Designing a minibinder for a Nudix hydrolase domain

The binder covers a stretch of beta sheet on its target, including the strand near the N-terminus, together with a neighbouring loop and the start of a helix. The target is a Nudix hydrolase domain-containing protein from Actinomycetes, and the binder has 88 residues. Every complex here is a computed model, and every outcome is a prediction rather than a measurement.

Target sequence: MEYQLPISVKLVVDYHGRVPLLRNERDEWELPGGKLEPGETPEEGVCREVAEELGLTVASVDIIDSWVYEITPVRHVFVVSYGARYRDAEDLVYSAEHKELGVFGYDEVAALPMPEPYKRTIDRWRRRLG

Starting binder: MSAWLRAERVEVGLVVMAGNRAYLIPDPRIATIKFSTALVEAFKQGLVSLEEILRVLREGSRAGKSPEEIKRALRELVERKRRERRRR

Predicted starting complex, target first:
């Protein structure tokens, strides 16, 4: 029996004490990131996606968590989340590929229309930062 | 194109990550397995294939072997491949 899944990588960026999120076509908030491409490590993929989607260059990322996410009853993806703390003065660059960029305080996250695994991984990153 | 190999734990088992794919072995007893640096390097060098690693994990899981027994089998696989390469 073989269980093979595509990999999706996501980044929780602590951006000056807040979390940048992107609004998708379903009007839900999601973490920046996307599908891992052939030949990339997860860290390379997540850094590439964040540069494309937020205009940020992050020097290093730490793994937070991983889980199997059910897109549909017959489609699953393996998600790996990473965290970064961004301290530079660089402004966020909004990507036209998403409907909206939002920058939220951690206490605001629980009320957002967003999958629970994303809320959990954001909270884990918050706790790790202290 | 960097070769890389990683083991991750989920509630239902062990996940092996390589390339841009994840491979689930649904056995919570072995979910704590971490890959040694020797195995990762052997994989990067092409000495051991992903298929061979998955076979050791899957066969060990089906046979009810402990994580320690499976880690030993992975070590033995690497050592066998190193001996075979030296003879060539």
């Amino acid at each position: 029996m073989e269980y093979q899944l595509p990999i999706s990588v996501k980044l929780v960026v602590d951006y000056h004490g807040r979390v940048p999120l992107l609004r998708n076509e379903r009007d839900e908030w999601e973490l920046p990131g996307g599908k891992l491409e052939p030949g990339e490590t997860p860290e390379e993929g997540v850094c590439r996606e964040v540069a494309e989607e937020l205009g940020l260059t992050v020097a290093s990322v730490d793994i937070i968590d991983s889980w199997v996410y059910e897109i549909t009853p017959v489609r699953h993806v393996f998600v790996v989340s990473y965290g970064a703390r961004y301290r530079d003065a660089e402004d966020l660059v909004y990507s036209a590929e998403h409907k909206e960029l939002g920058v939220f305080g951690y206490d605001e996250v629980a009320a957002l229309p967003m999958p629970e695994p994303y809320k959990r991984t954001i909270d884990r990153w918050r706790r790790r930062l202290g | 194109m960097s070769a890389w190999l990683r083991a991750e734990r989920v509630e239902v088992g062990l996940v092996v990550m390589a390339g841009n794919r994840a491979y689930l072995i649904p056995d919570p007893r072995i979910a704590t397995i971490k890959f040694s640096t020797a195995l990762v390097e052997a994989f990067k060098q092409g000495l051991v294939s992903l298929e061979e690693i998955l076979r050791v994990l899957r066969e060990g899981s089906r046979a009810g072997k402990s994580p320690e027994e499976i880690k030993r089998a992975l070590r033995e696989l690497v050592e066998r491949k190193r001996r075979e390469r030296r003879r060539r």

Each trial alters the current lead, which at first is the starting binder. Substituted positions always belong to the binder.

1. What does L to F at position 24 do? L24, in the binder's third strand, lies against target Y3 and shares a backbone hydrogen bond with it. The variant ranks far worse, with no reliable binding pose. The bulkier, stiffer ring may not fit where the strands pair.

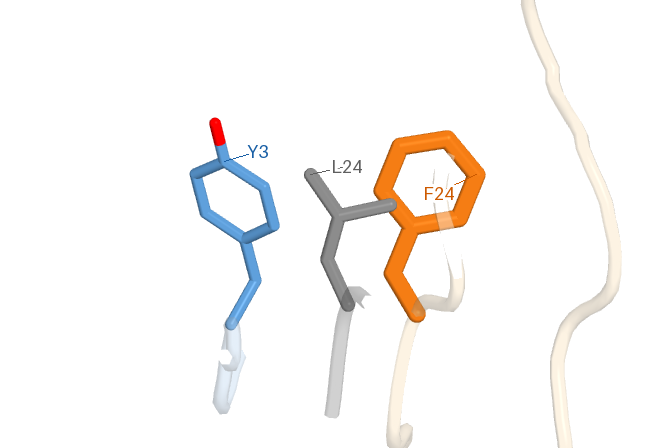
L to F at position 24 beside target Y3, with the old side chain gray, the new one orange and target residues blue. These views use one predicted model apiece and draw its polar contacts as dashes; the text goes by what most predictions agree on, which may be fewer bonds.

2. How does the binder respond to M to Q at position 17 with N to V at position 20? M17, in the second strand, rests on target I7, F78 and V80, while loop residue N20 meets target L36, E37 and P38. Predicted affinity falls steeply, and the complex becomes uncertain. An amide may suit the hydrophobic patch poorly, but either substitution could be responsible.

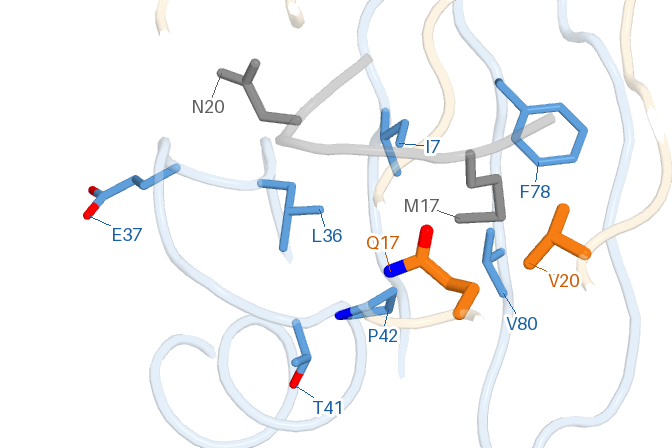
M to Q at position 17 and N to V at position 20, overlaid on the earlier pose near target I7, L36, E37, F78 and V80.

3. What comes of V to S at position 10, where the first strand touches target F78? The design ranks better and becomes the current lead. S10 only grazes F78, so the contacts do not explain the gain.

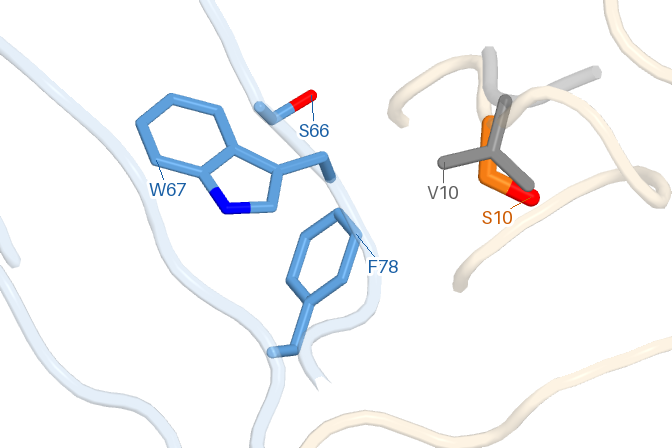
V to S at position 10 near target S66, W67 and F78.

4. What about S to P at position 2 with N to K at position 20? In this lead, loop residue S2 makes a backbone hydrogen bond with target G39, and N20 bonds to the backbone of target L36 while touching E37 and P38. The pair ranks much worse, and no dependable pose emerges. Proline cannot donate a backbone hydrogen bond and lysine may be too long for the loop contact; either might matter.

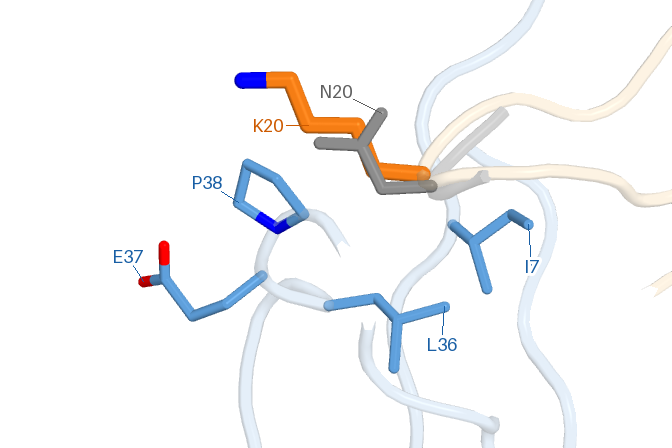
N to K at position 20 near target I7, L36, E37 and P38.

5. What follows from M to G at position 17 and A to P at position 22? Both old residues touch target I7 and F78; M17 also reaches V80, and A22, in the third strand, pairs its backbone with target L5. Predicted affinity falls sharply, with no trustworthy pose. Glycine removes hydrophobic bulk and proline tends to break strand pairing, so both are plausible causes.

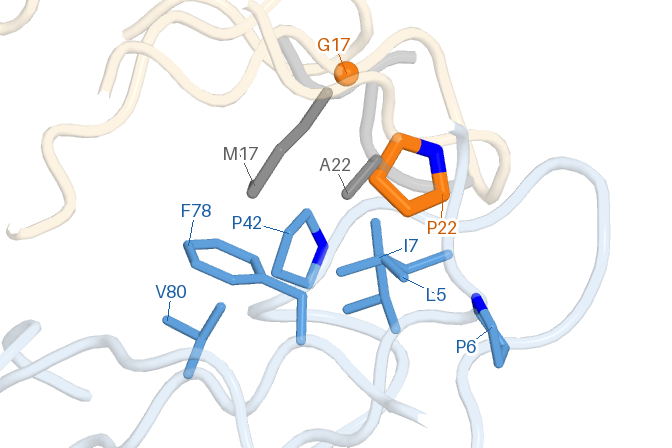
M to G at position 17 and A to P at position 22, overlaid on the earlier pose near target L5, I7, F78 and V80.

6. How do M to S at position 17 and R to E at position 58 fare? M17 covers the same hydrophobic patch, and R58, in the second helix, forms a salt bridge with target E2. The variant ranks far worse and has no convincing placement. Serine probably leaves the patch uncovered and glutamate could repel E2, but their effects cannot be separated.

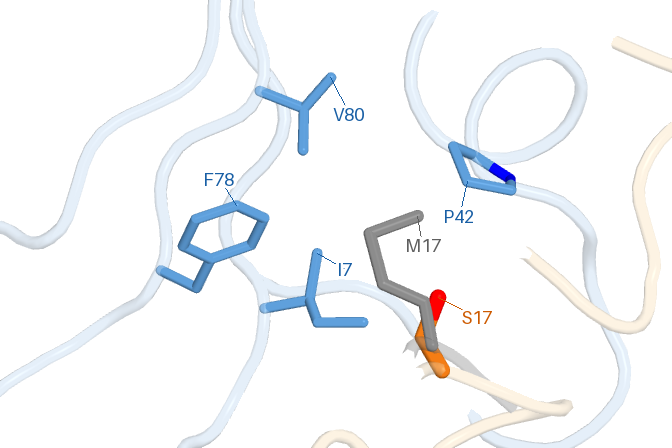
M to S at position 17, overlaid on the earlier pose near target I7, P42, F78 and V80.

7. What is the effect of E to D at position 52, a second-helix site with no stable target contact? The ranking is essentially unchanged, and the lead stays. D52 makes no lasting contact either, which probably explains the indifference.

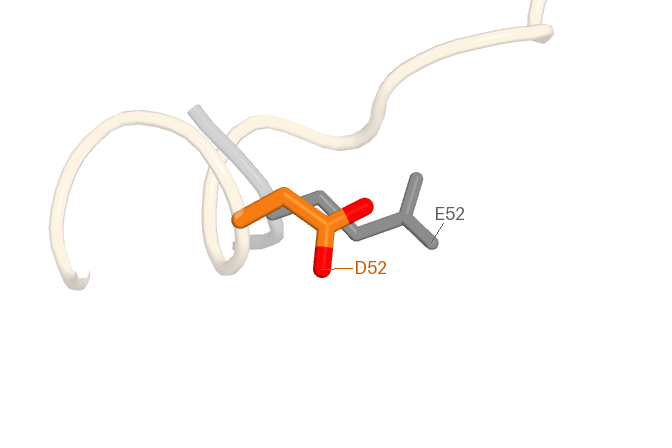
E to D at position 52, with no target residue close enough to draw.

8. And what of E to G at position 11, in a loop that makes no consistent contact through this residue? Predicted affinity holds about level, so the substitution is not kept. G11 also stays clear of the target, suggesting that this side chain contributes little.

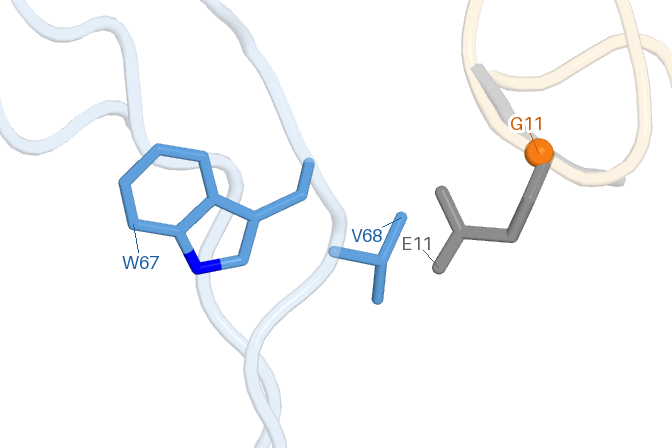
E to G at position 11 near target W67 and V68.

9. What happens with W to R at position 4 and A to L at position 22? Loop residue W4 lies across target L36, E40, T41 and P42 and hydrogen-bonds to the E40 backbone, while A22 sits against target I7 and F78. The result ranks far worse, without a credible pose. Losing the broad ring or crowding the alanine's space could each account for it.

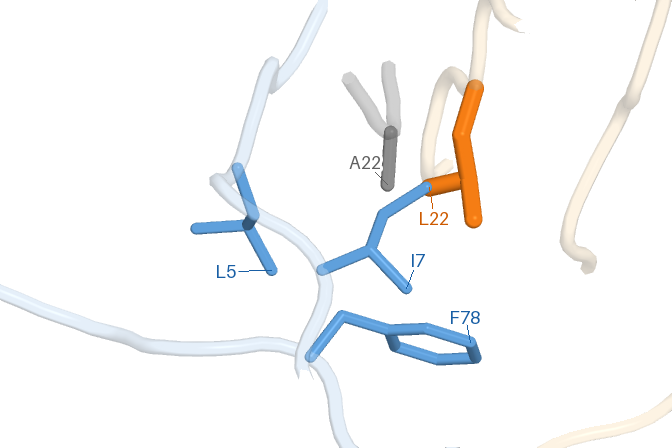
A to L at position 22 near target L5, I7 and F78.

10. What does A to S at position 22 do alone, at that same contact with target L5, I7 and F78? Predicted affinity falls a long way, and the model finds no reliable pose. Together with the proline and leucine variants, this suggests a tight, nonpolar site that also needs a regular strand backbone.

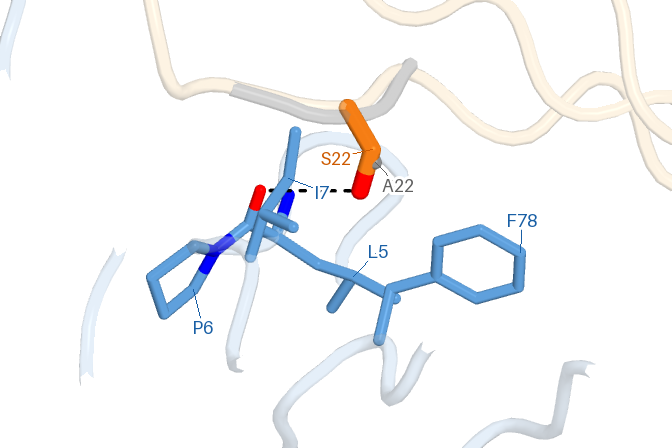
A to S at position 22 near target L5, P6, I7 and F78.

11. How does E to L at position 8, a first-strand residue touching target F78, compare? Predicted affinity rises, and this becomes the current lead. L8 keeps the F78 contact and adds target I63. A hydrocarbon side chain probably suits these hydrophobic neighbours better than a charged one.

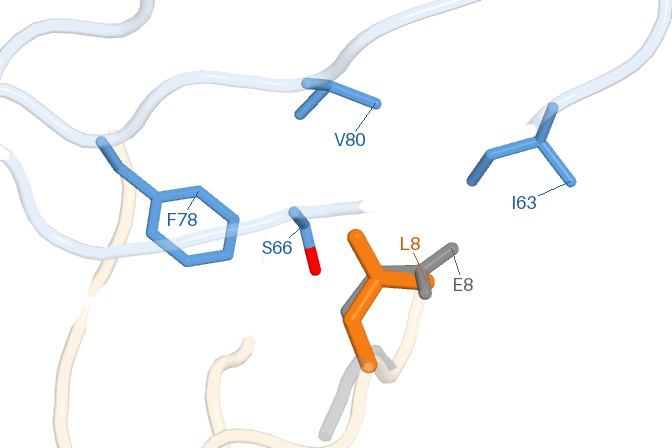
E to L at position 8 near target I63, S66, F78 and V80.

12. What results from S to K at position 2 with L to W at position 54? S2 now only brushes target G39, and L54, in the second helix, has no steady contact. The design ranks about the same and is set aside. Yet K2 forms a salt bridge with target E44, W54 meets target M1 and E2, and binder R9 gains a hydrogen bond involving the backbone with target S66. These contacts may be too peripheral to add much.

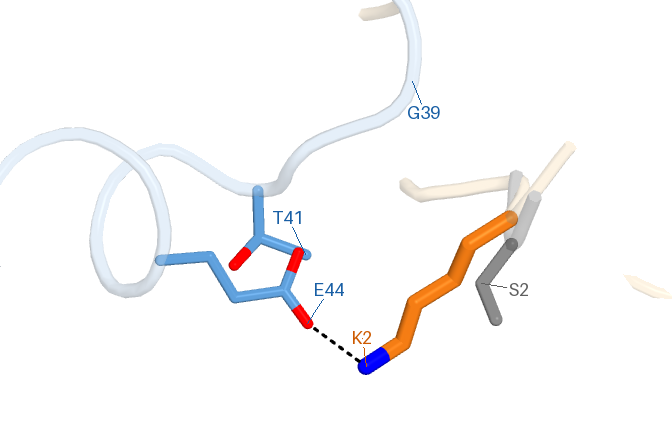
S to K at position 2 near target G39, T41 and E44.

13. What does S to K at position 2 do by itself, again replacing the light touch on target G39? Predicted affinity hardly moves, and the lead stands. The salt bridge to target E44 returns, while binder N20 loses contact with target E37. Water may compete with such a bridge, leaving little net benefit.

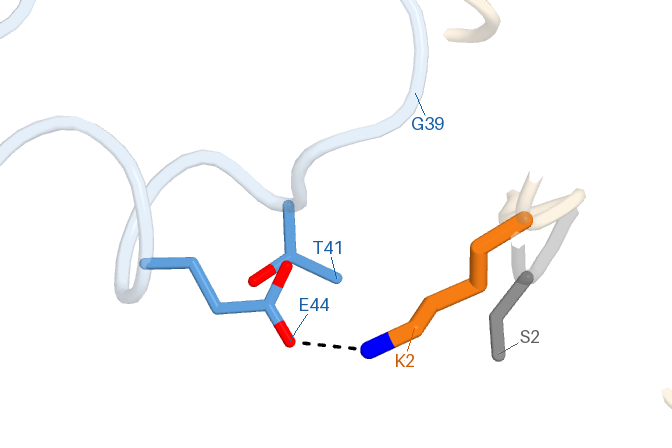
S to K at position 2 alone, near target G39, T41 and E44.

14. What about R to E at position 21? R21, in the third strand, hydrogen-bonds to target Q4 and lies along Q4 and P6. The variant ranks much worse, and its pose is unresolved. A negative charge may be unwelcome on a target surface with several glutamates.

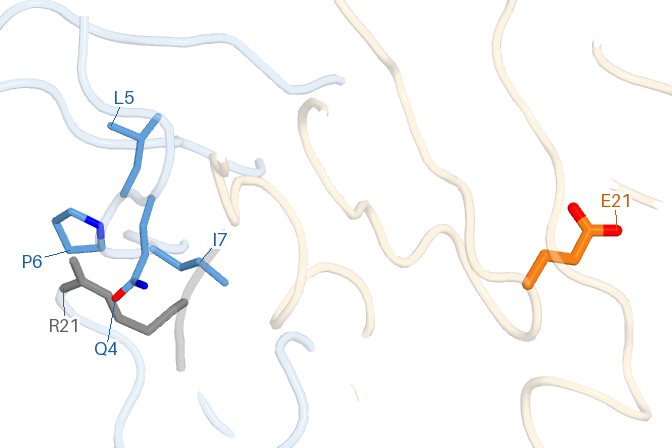
R to E at position 21, overlaid on the earlier pose near target Q4, L5, P6 and I7.

15. How do M to N at position 1 and R to V at position 21 turn out? Binder M1 skims target P38 and G39, and R21 contacts target Q4 and P6. The pair ranks better and becomes the current lead. N1 has no steady contact, V21 touches only Q4, and binder A22 gains close contact with target L5. Valine favours strands and may steady the pairing, though neither substitution can be credited alone. The arginine's charge and hydrogen bond appear dispensable.

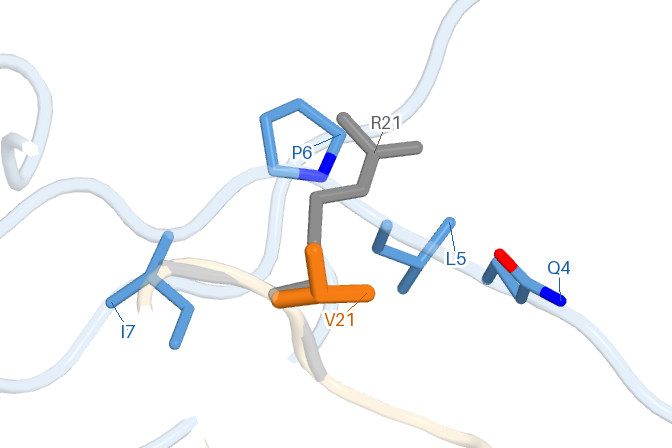
R to V at position 21 near target Q4, L5, P6 and I7.

16. What does A to S at position 22 do in this lead, where A22 nestles against target L5, I7 and F78? It ranks far worse. S22 keeps the backbone pairing and the I7 and F78 contacts, and adds a hydrogen bond to the L5 backbone, but fits less closely against L5. Binder V12 gains contact with target V68, while binder R58 no longer lies against target E2. The extra bond probably cannot repay placing a hydroxyl among hydrophobic side chains.

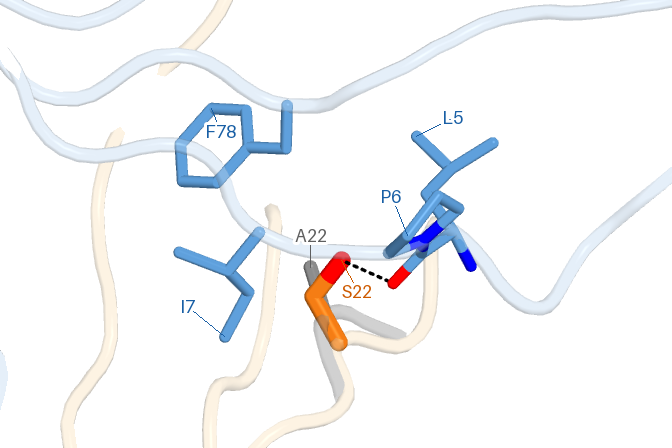
A to S at position 22 in the later lead, near target L5, P6, I7 and F78.

The best design comes from trial 15. It carries M to N at position 1, E to L at position 8, V to S at position 10 and R to V at position 21. It ranks far better than the start, and its interface is predicted with confidence.

Final binder: NSAWLRALRSEVGLVVMAGNVAYLIPDPRIATIKFSTALVEAFKQGLVSLEEILRVLREGSRAGKSPEEIKRALRELVERKRRERRRR

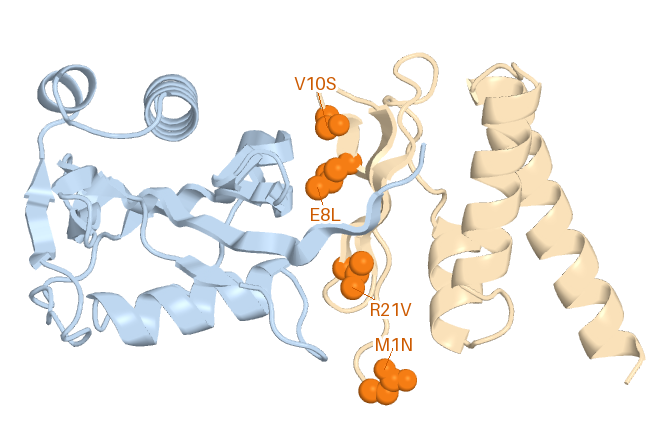
The final complex, with the target pale blue, the binder pale orange and side chains that differ from the start as orange spheres.

The predictions favor a binder that pairs a strand with target Y3 and L5 and covers the hydrophobic patch of target I7, I63, F78 and V80. In the strand, they favor small, nonpolar A22 and leucine over phenylalanine at position 24; position 21 accepts arginine or valine. Over the patch, they favor hydrophobic L8, supported by V15 and M17.

Around this core, binder W4 and N20 hold the target's L36 to P42 region, and binder R6 and R58 form salt bridges with target E43 and E2. Keeping W4, M17, N20 and R58 looks prudent, although each is replaced only alongside another substitution. The predictions argue against serine at position 22 and glutamate at position 21, and offer little reward for extra contacts at the rim.